The target was a HicB family protein from Bacillota.

Target sequence: MKLSYYAVFQYDSDGICISFPDVPPALTCADNEPDGMKYAEEALELALHGMPVDEVPQASSAGQIAVSENQKLFLITAQLEERNGKLFGKNVVEL

Starting nanobody, numbered sequentially along the chain: QVQLVESGGGLVQPGRSLRLSCAASGYSFPFPYMAWYRQAPGKQRELVASIYFDGDTKYADSVKGRFTISRDNGKNTVYLQMNSLKPEDTAVYYCNVNRPGYWGQGTQVTVSS

Backbone model:
């Protein structure tokens, strides 16, 4: 299944801090936008991995997310499978 | 609560090696980003090395070829192998997960004859 959430890319002097307002554990960083897109998808998959399907957060629209002048929104999509009522990320090492 | 426990610091002579470890607990899955920073007296904290869940790494120019970062995703542990230590590497070394996320208390590394 595909799950999409907006990431906030915050541009600082030493890089990009990436967070997901709807998925608080999904945090990462990057040196540039192309890497940011890759690492944001990884962070989202890691945060959703193992989550019960009925606990998956509702995604906010772009208009519901306040951004500052040094921030941009990017829609990030993670691909996960459902197994036994939980989400599984194919690129995540299971614990 | 995420807790970071650093170990492996100490006093060593120039040219010797140390291995730092940082175990993260209180989180149920691997962190996407783990890193080592250091701060020498009177200086700003600086990135030493970082590693992503997929294994991508980054190093400060001053440590390239001497230091190696690695991680054990099953244990939420990050390591820093520090070879060919120089007096300029003297600092408190901090473990970090998900900047500006969680930080450890730091471990002192002193390189002196």
């Amino acid at each position: 299944m595909k799950l999409s959430y907006y990431a906030v890319f915050q541009y600082d002097s030493d890089g990009i801090c990436i967070s997901f307002p709807d998925v608080p554990p999904a945090l990462t960083c990057a040196d540039n936008e192309p890497d940011g897109m890759k690492y944001a998808e990884e962070a989202l998959e890691l945060a959703l991995h193992g989550m019960p399907v009925d606990e998956v957060p509702q995604a906010s629209s772009a208009g519901q997310i306040a951004v500052s002048e040094n921030q941009k929104l990017f829609l990030i999509t993670a691909q996960l499978e459902e197994r036994n009522g939980k989400l599984f990320g194919k690129n995540v090492v299971e614990l | 609560q995420v807790q970071l426990v650093e170990s492996g610091g100490g006093l060593v002579q120039p040219g010797r090696s140390l291995r730092l470890s940082c175990a993260a607990s209180g989180y149920s899955f691997p962190f996407p980003y783990m890193a080592w920073y250091r701060q020498a007296p009177g200086k700003q904290r600086e990135l030493v090395a970082s590693i992503y869940f997929d294994g991508d790494t980054k190093y400060a120019d001053s440590v390239k070829g001497r230091f190696t970062i690695s991680r054990d995703n099953g244990k939420n542990t990050v390591y820093l192998q520090m070879n060919s230590l120089k007096p300029e590497d003297t600092a408190v070394y901090y473990c970090n997960v998900n900047r500006p996320g969680y930080w450890g208390q730091g471990t002192q590394v002193t390189v002196s004859s």

All structures and changes in binding described here were computed, and none was measured.

## Trial 1: D54R

D54R, in CDR2 of the starting binder, was predicted to boost binding. Asp54 had placed its negative charge near the target's Glu42. Arg54 kept the backbone hydrogen bond to Glu42, formed salt bridges with Glu42 and Glu45, and lay against Asn91, while the binder's Lys58 gained a salt bridge to Asp35. Relief of charge repulsion probably contributed. This variant became the parent, the best design so far.

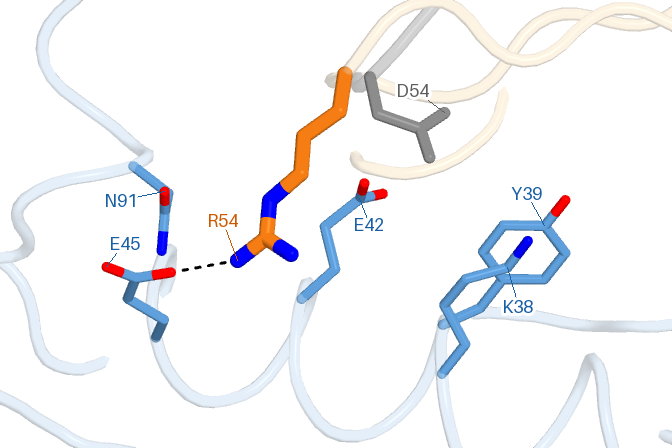
D54R near target Lys38, Tyr39, Glu42, Glu45 and Asn91, with the old side chain gray, the new one orange and target residues blue. Only one of the repeated predictions is pictured each time, with dashes for its possible hydrogen bonds; the text counts only contacts that most of the models share.

## Trial 2: F53Y

With F53Y, also in CDR2, the design ranked higher. The ring still rested on the target's Glu42, Leu46 and Val92, and the added hydroxyl offered a likely source for a new hydrogen bond to the backbone of Val93. Elsewhere, the binder's Pro30 gained contact with Leu95 and Pro100 lost contact with Cys17. The mutation was carried forward.

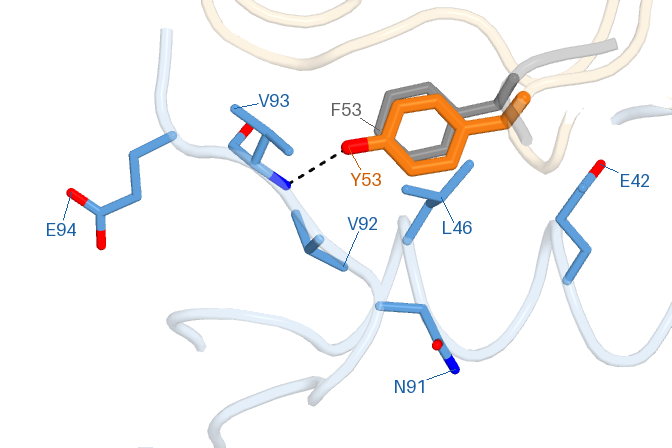
F53Y beside target Glu42, Leu46 and Asn91 through Glu94.

## Trial 3: G101Y

G101Y, in CDR3, was computed to be unfavorable. Neither glycine nor tyrosine touched the target consistently, and the binder's Arg99 lost a salt bridge to the target's Asp31. The ring may have disturbed the loop without finding a partner of its own. The parent was kept.

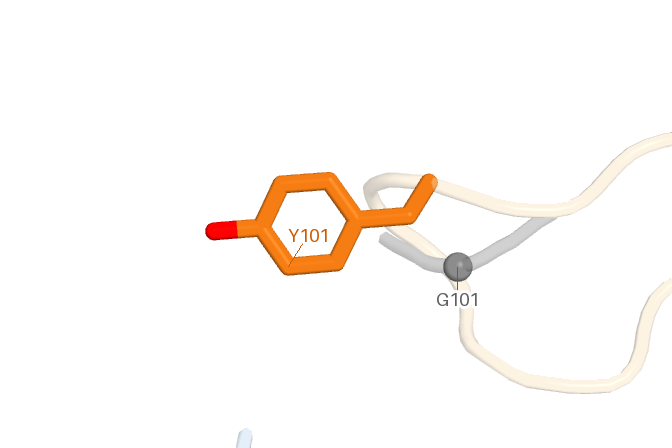
G101Y, with the old binder laid onto the new pose and no target residue near enough to draw.

## Trial 4: P32A and R99Y

Together, P32A in CDR1 and R99Y in CDR3 were predicted to diminish binding greatly. Pro32 had sat against the target's helical Ala43 and Leu46. Arg99 had touched Cys29, hydrogen-bonded to the backbone of Asp14 and paired with Asp31. The variant could not be placed reliably on the target, so its contacts were unknown and neither mutation could be singled out. Both were dropped.

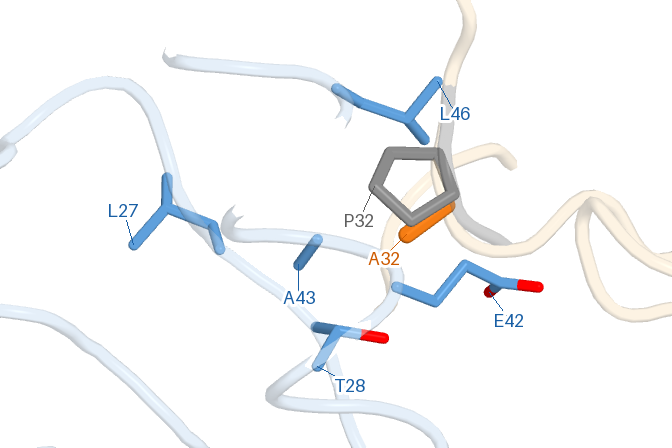
P32A, with the variant laid onto the earlier design's pose, near target Leu27, Thr28, Glu42, Ala43 and Leu46.

## Trial 5: K58Y

K58Y, in CDR2, ranked lower than the parent. Lys58 had formed salt bridges with the target's Asp31 and Asp35, whereas tyrosine made no lasting contact. A neutral ring apparently could not replace a flexible, positive side chain beside these carboxylates. Lysine stayed.

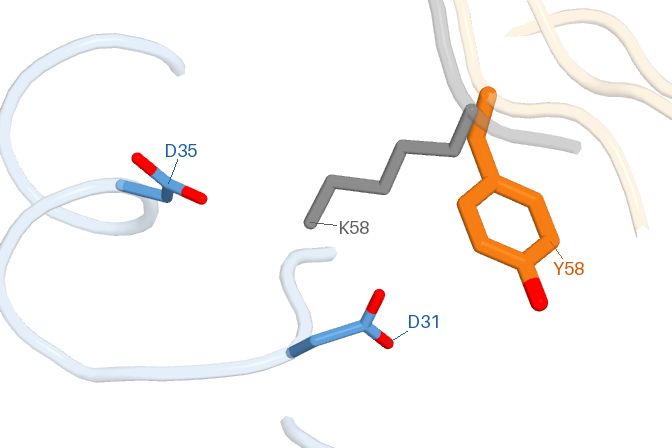
K58Y with target Asp31 and Asp35.

## Trial 6: P30F and Y52L

The pairing of P30F in CDR1 with Y52L in CDR2 was far inferior by the score. In the parent, Pro30 touched the target's Leu46 and Leu95, while Tyr52 lay against Cys29 and Tyr39 and hydrogen-bonded to the Cys29 backbone. Leucine has no side-chain group to make such a bond, and phenylalanine needs more room than proline. With no dependable model of the complex, both explanations remained guesses. The parent was unchanged.

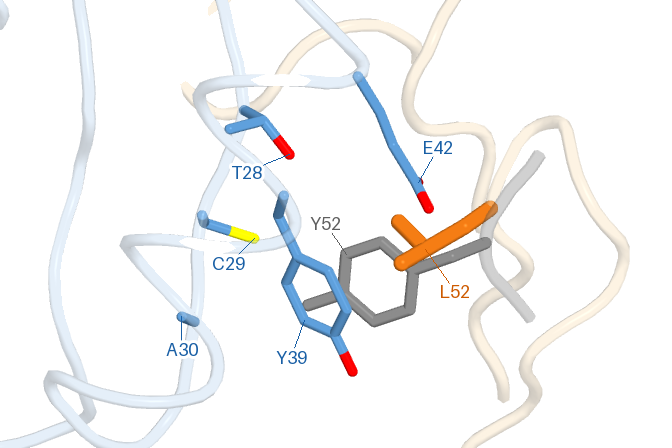
Y52L among target Thr28, Cys29, Ala30, Tyr39 and Glu42.

## Trial 7: Y52R

Y52R was predicted to be very harmful. Arginine kept the hydrogen bond to the target's Cys29 backbone and the contact with Tyr39, and added a bond to Thr28, but it no longer packed against Cys29. The binder's Arg54 lost its salt bridge to Glu41 and backbone bond to Glu42, and Asp56 lost its bond to Tyr39, though Pro100 regained Cys17. Hydrogen bonding alone seemed insufficient, suggesting that the tyrosine ring helped seat CDR2. Tyr52 was retained.

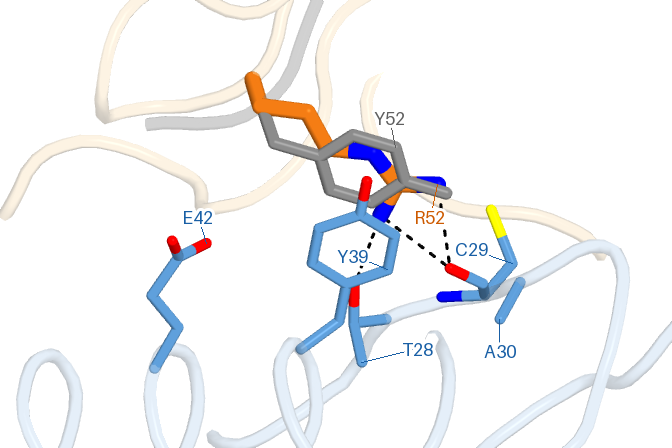
Y52R among target Thr28, Cys29, Ala30, Tyr39 and Glu42.

## Trial 8: Y53L

Y53L ranked far lower. Leucine touched the target's Leu46 and Leu95 but gave up tyrosine's contacts with Glu42 and Val92 and its bond to the Val93 backbone. The binder's Pro30 also left Leu95, and Arg54 lost its bonds to Glu41 and Glu42. A long, flat ring apparently spanned the gap between the target's helix and C-terminal loop better than a branched side chain. The mutation was discarded.

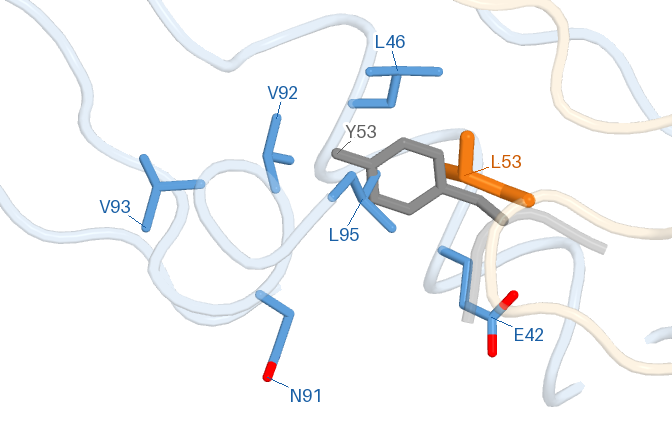
Y53L near target Glu42, Leu46, Asn91, Val92, Val93 and Leu95.

## Trial 9: S28V, F29M, Y52R and D56N

S28V and F29M in CDR1, combined with Y52R and D56N in CDR2, were computed to be strongly unfavorable. Ser28 and Phe29 had only grazed the target's Leu95. Val28 made no stable contact, and Met29 merely brushed Leu46 and His49. Arg52 again bonded to Thr28 and the Cys29 backbone without packing against Cys29.

Neutral Asn56 lost aspartate's salt bridge to the target's Lys38, along with its hydrogen bond and packing with Tyr39. The binder's Tyr53 and Arg54 also lost contacts. Since Y52R had fared very poorly alone, the other mutations could not be judged. None was kept.

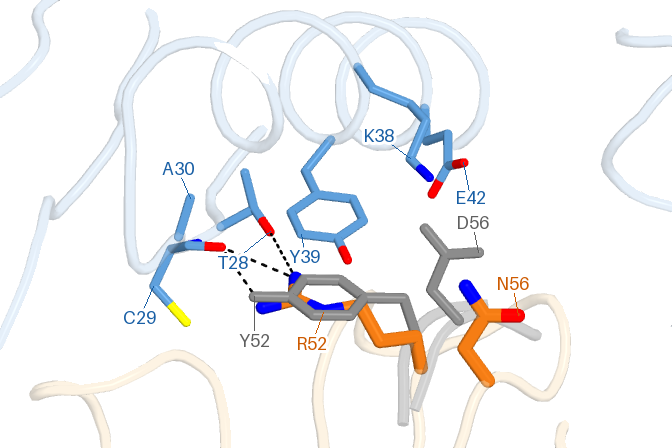
Y52R and D56N near target Thr28, Cys29, Ala30, Lys38, Tyr39 and Glu42.

## Trial 10: P32L

P32L, in CDR1, was predicted to diminish binding sharply. Leucine kept proline's contacts with the target's Ala43 and Leu46 and also reached Thr28. However, the binder's Tyr53 came away from Glu42, and Arg54 lost its bonds to Glu41 and Glu42. The larger side chain may have wedged neighboring CDR2 off the helix. The parent stood.

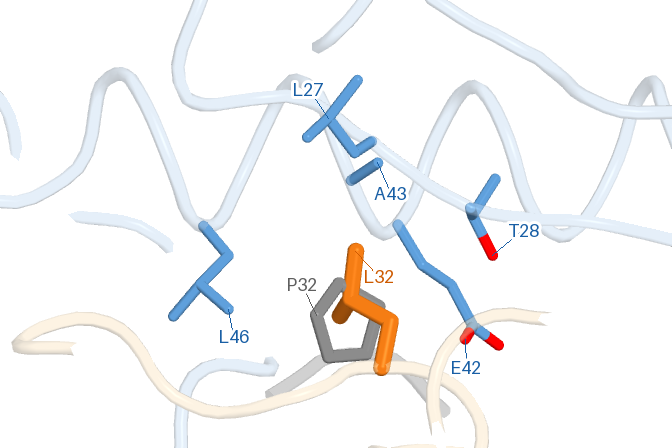
P32L near target Leu27, Thr28, Glu42, Ala43 and Leu46.

## Trial 11: F29V, R54G, R99Y and G101Y

F29V in CDR1, R54G in CDR2, and R99Y and G101Y in CDR3 were together predicted to be helpful. Where Phe29 had skimmed the target's Leu95, Val29 nestled against Pro25, Leu46 and Ala47. Gly54 kept the backbone bond to Glu42 but gave up arginine's packing and its salt bridges to Glu41 and Glu45. Tyr99 exchanged arginine's contacts with Cys29 and Asp31 for packing on Cys17, and still hydrogen-bonded to Asp14. Tyr101 reached Leu27, which glycine had not.

The binder's Tyr27 also engaged Pro25 and Pro100 returned to Cys17, while Pro30 lost Leu95 and Lys58 lost Asp35. New nonpolar packing may have outweighed the lost salt bridges, but no single mutation could be credited. G101Y had ranked lower alone, so its effect may have depended on its neighbors. All four passed into the new parent.

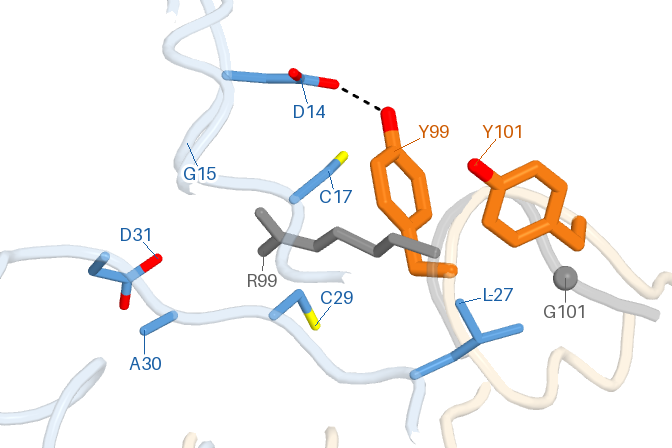
R99Y and G101Y with target Asp14, Gly15, Cys17, Leu27, Cys29, Ala30 and Asp31.

## Trial 12: G54K

G54K ranked far below the parent. The backbone bond to the target's Glu42 disappeared, and lysine instead touched Asp14 and paired with Asp31, on a different part of the surface. This suggested that the binder had shifted. Arginine had been favorable here in an earlier background, so neither length nor positive charge alone explained the result. Gly54 remained.

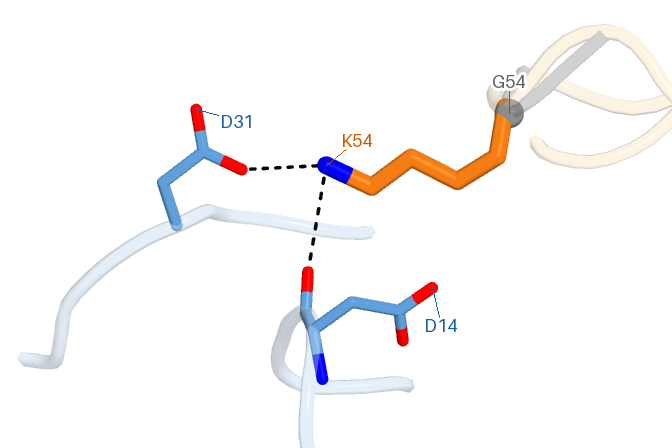
G54K with target Asp14 and Asp31, the old binder laid onto the new pose.

## Trial 13: P32A and Y33F

The CDR1 pair P32A and Y33F was superior by the score. Pro32 had touched the target's Thr28, Ala43 and Leu46, whereas Ala32 touched only Ala43. Phe33 rested on Cys29 as tyrosine had, suggesting that the hydroxyl was dispensable, and the binder's Pro30 regained Leu95. Trimming these side chains may have let CDR1 settle more comfortably, although the contacts did not show which mutation mattered. Both were carried forward.

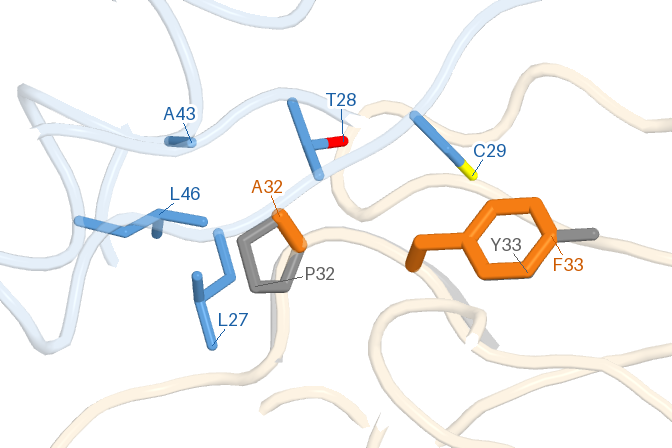
P32A and Y33F near target Leu27, Thr28, Cys29, Ala43 and Leu46.

## Trial 14: Y52A

Y52A, in CDR2, was computed to be highly unfavorable. Alanine still touched the target's Tyr39 but lost both the packing and the backbone bond at Cys29. The binder's Val29 left Ala47, Tyr53 left Glu42, and Asp56 came near the like-charged Asp35. A new contact between binder Tyr99 and target Cys29 did not compensate. Tyr52 again appeared to position its neighbors, and it was kept.

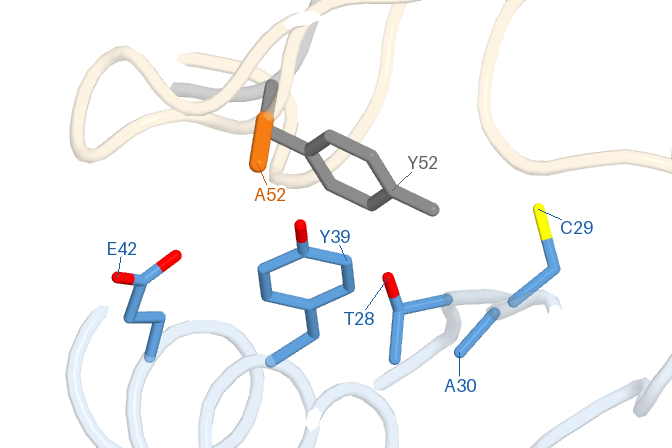
Y52A among target Thr28, Cys29, Ala30, Tyr39 and Glu42.

## Trial 15: F33I

For F33I, in CDR1, the prediction was a large drop in binding. Phenylalanine had lain against the target's Cys29, but isoleucine found no steady partner. Since tyrosine had also made this contact, the reach and flat face of a ring probably mattered more than hydrophobicity alone. The parent was retained.

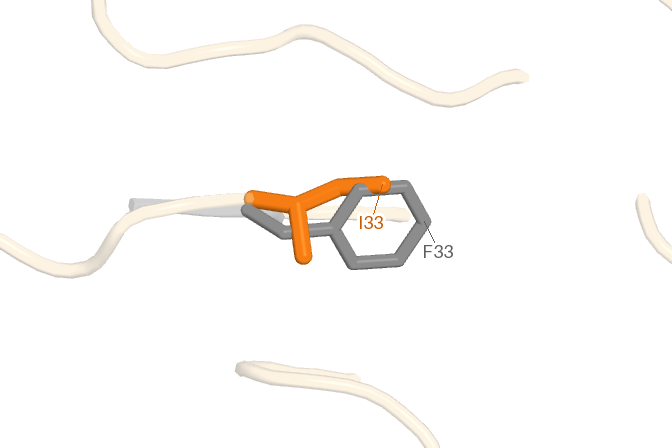
F33I, with the old binder laid onto the new pose and no target residue close enough to draw.

## Trial 16: Y52H and Y101V

Y52H in CDR2 with Y101V in CDR3 ranked much lower. Tyr52 had engaged the target's Cys29 and Tyr39, and Tyr101 had covered Leu27. Both replacements were shorter and may have fallen short of those partners, but the modelled complex was too uncertain to confirm this or to separate their effects. Neither was adopted.

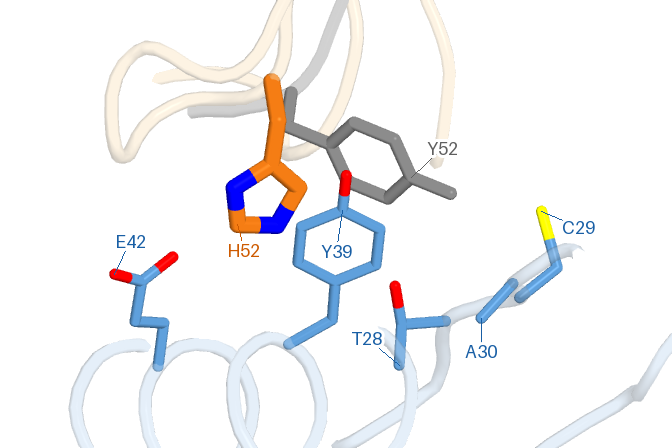
Y52H among target Thr28, Cys29, Ala30, Tyr39 and Glu42.

## The final design

The best design came from trial 13. It ranked far higher than the start, had a confidently predicted interface, and carried F29V, P32A, Y33F, F53Y, D54G, R99Y and G101Y.

Final sequence: QVQLVESGGGLVQPGRSLRLSCAASGYSVPFAFMAWYRQAPGKQRELVASIYYGGDTKYADSVKGRFTISRDNGKNTVYLQMNSLKPEDTAVYYCNVNYPYYWGQGTQVTVSS

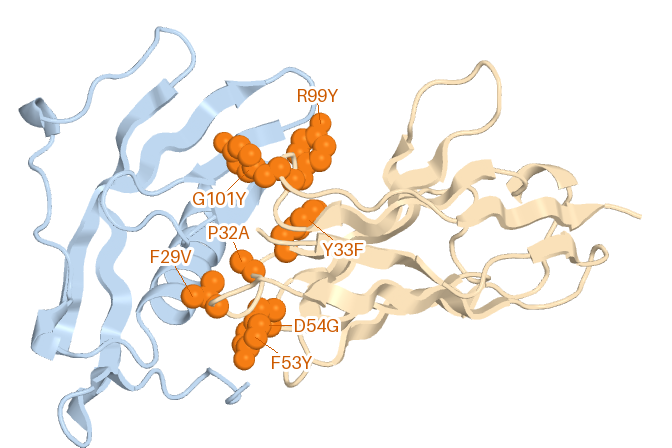
The whole final complex, with the target pale blue, the binder pale orange and side chains that differ from the start as orange spheres.

## What the predictions favored

The predictions favored aromatic residues at the center of the binder's interface. Tyr52 packed against the target's Cys29 and Tyr39 and bonded to the Cys29 backbone, and every variant replacing it ranked far lower. Tyr53 spanned Glu42, Leu46 and Val92 and bonded to the Val93 backbone. Position 33 suited phenylalanine or tyrosine against Cys29.

Around this core, the best design set compact binder residues (Val29, Pro30 and Ala32) against the target's Pro25, Ala43, Leu46, Ala47 and Leu95. In CDR3, Tyr99, Pro100 and Tyr101 covered the target's Cys17 and Leu27. Support for the new residues in both regions came only from combined mutations.

Among charged positions, the predictions favored binder Lys58 opposite the target's Asp31. Binder Asp56 complemented Lys38 and Tyr39, though it was never tested alone. Position 54 bonded to the target's Glu42 through its backbone, and arginine or glycine served there in different backgrounds.

The predictions argued against aspartate at binder position 54 beside the acidic helix, and against lysine there in the later background. They also disfavored leucine's bulk at 32, loss of the positive charge at 58, and swapping the rings at 33, 52 or 53 for aliphatic side chains.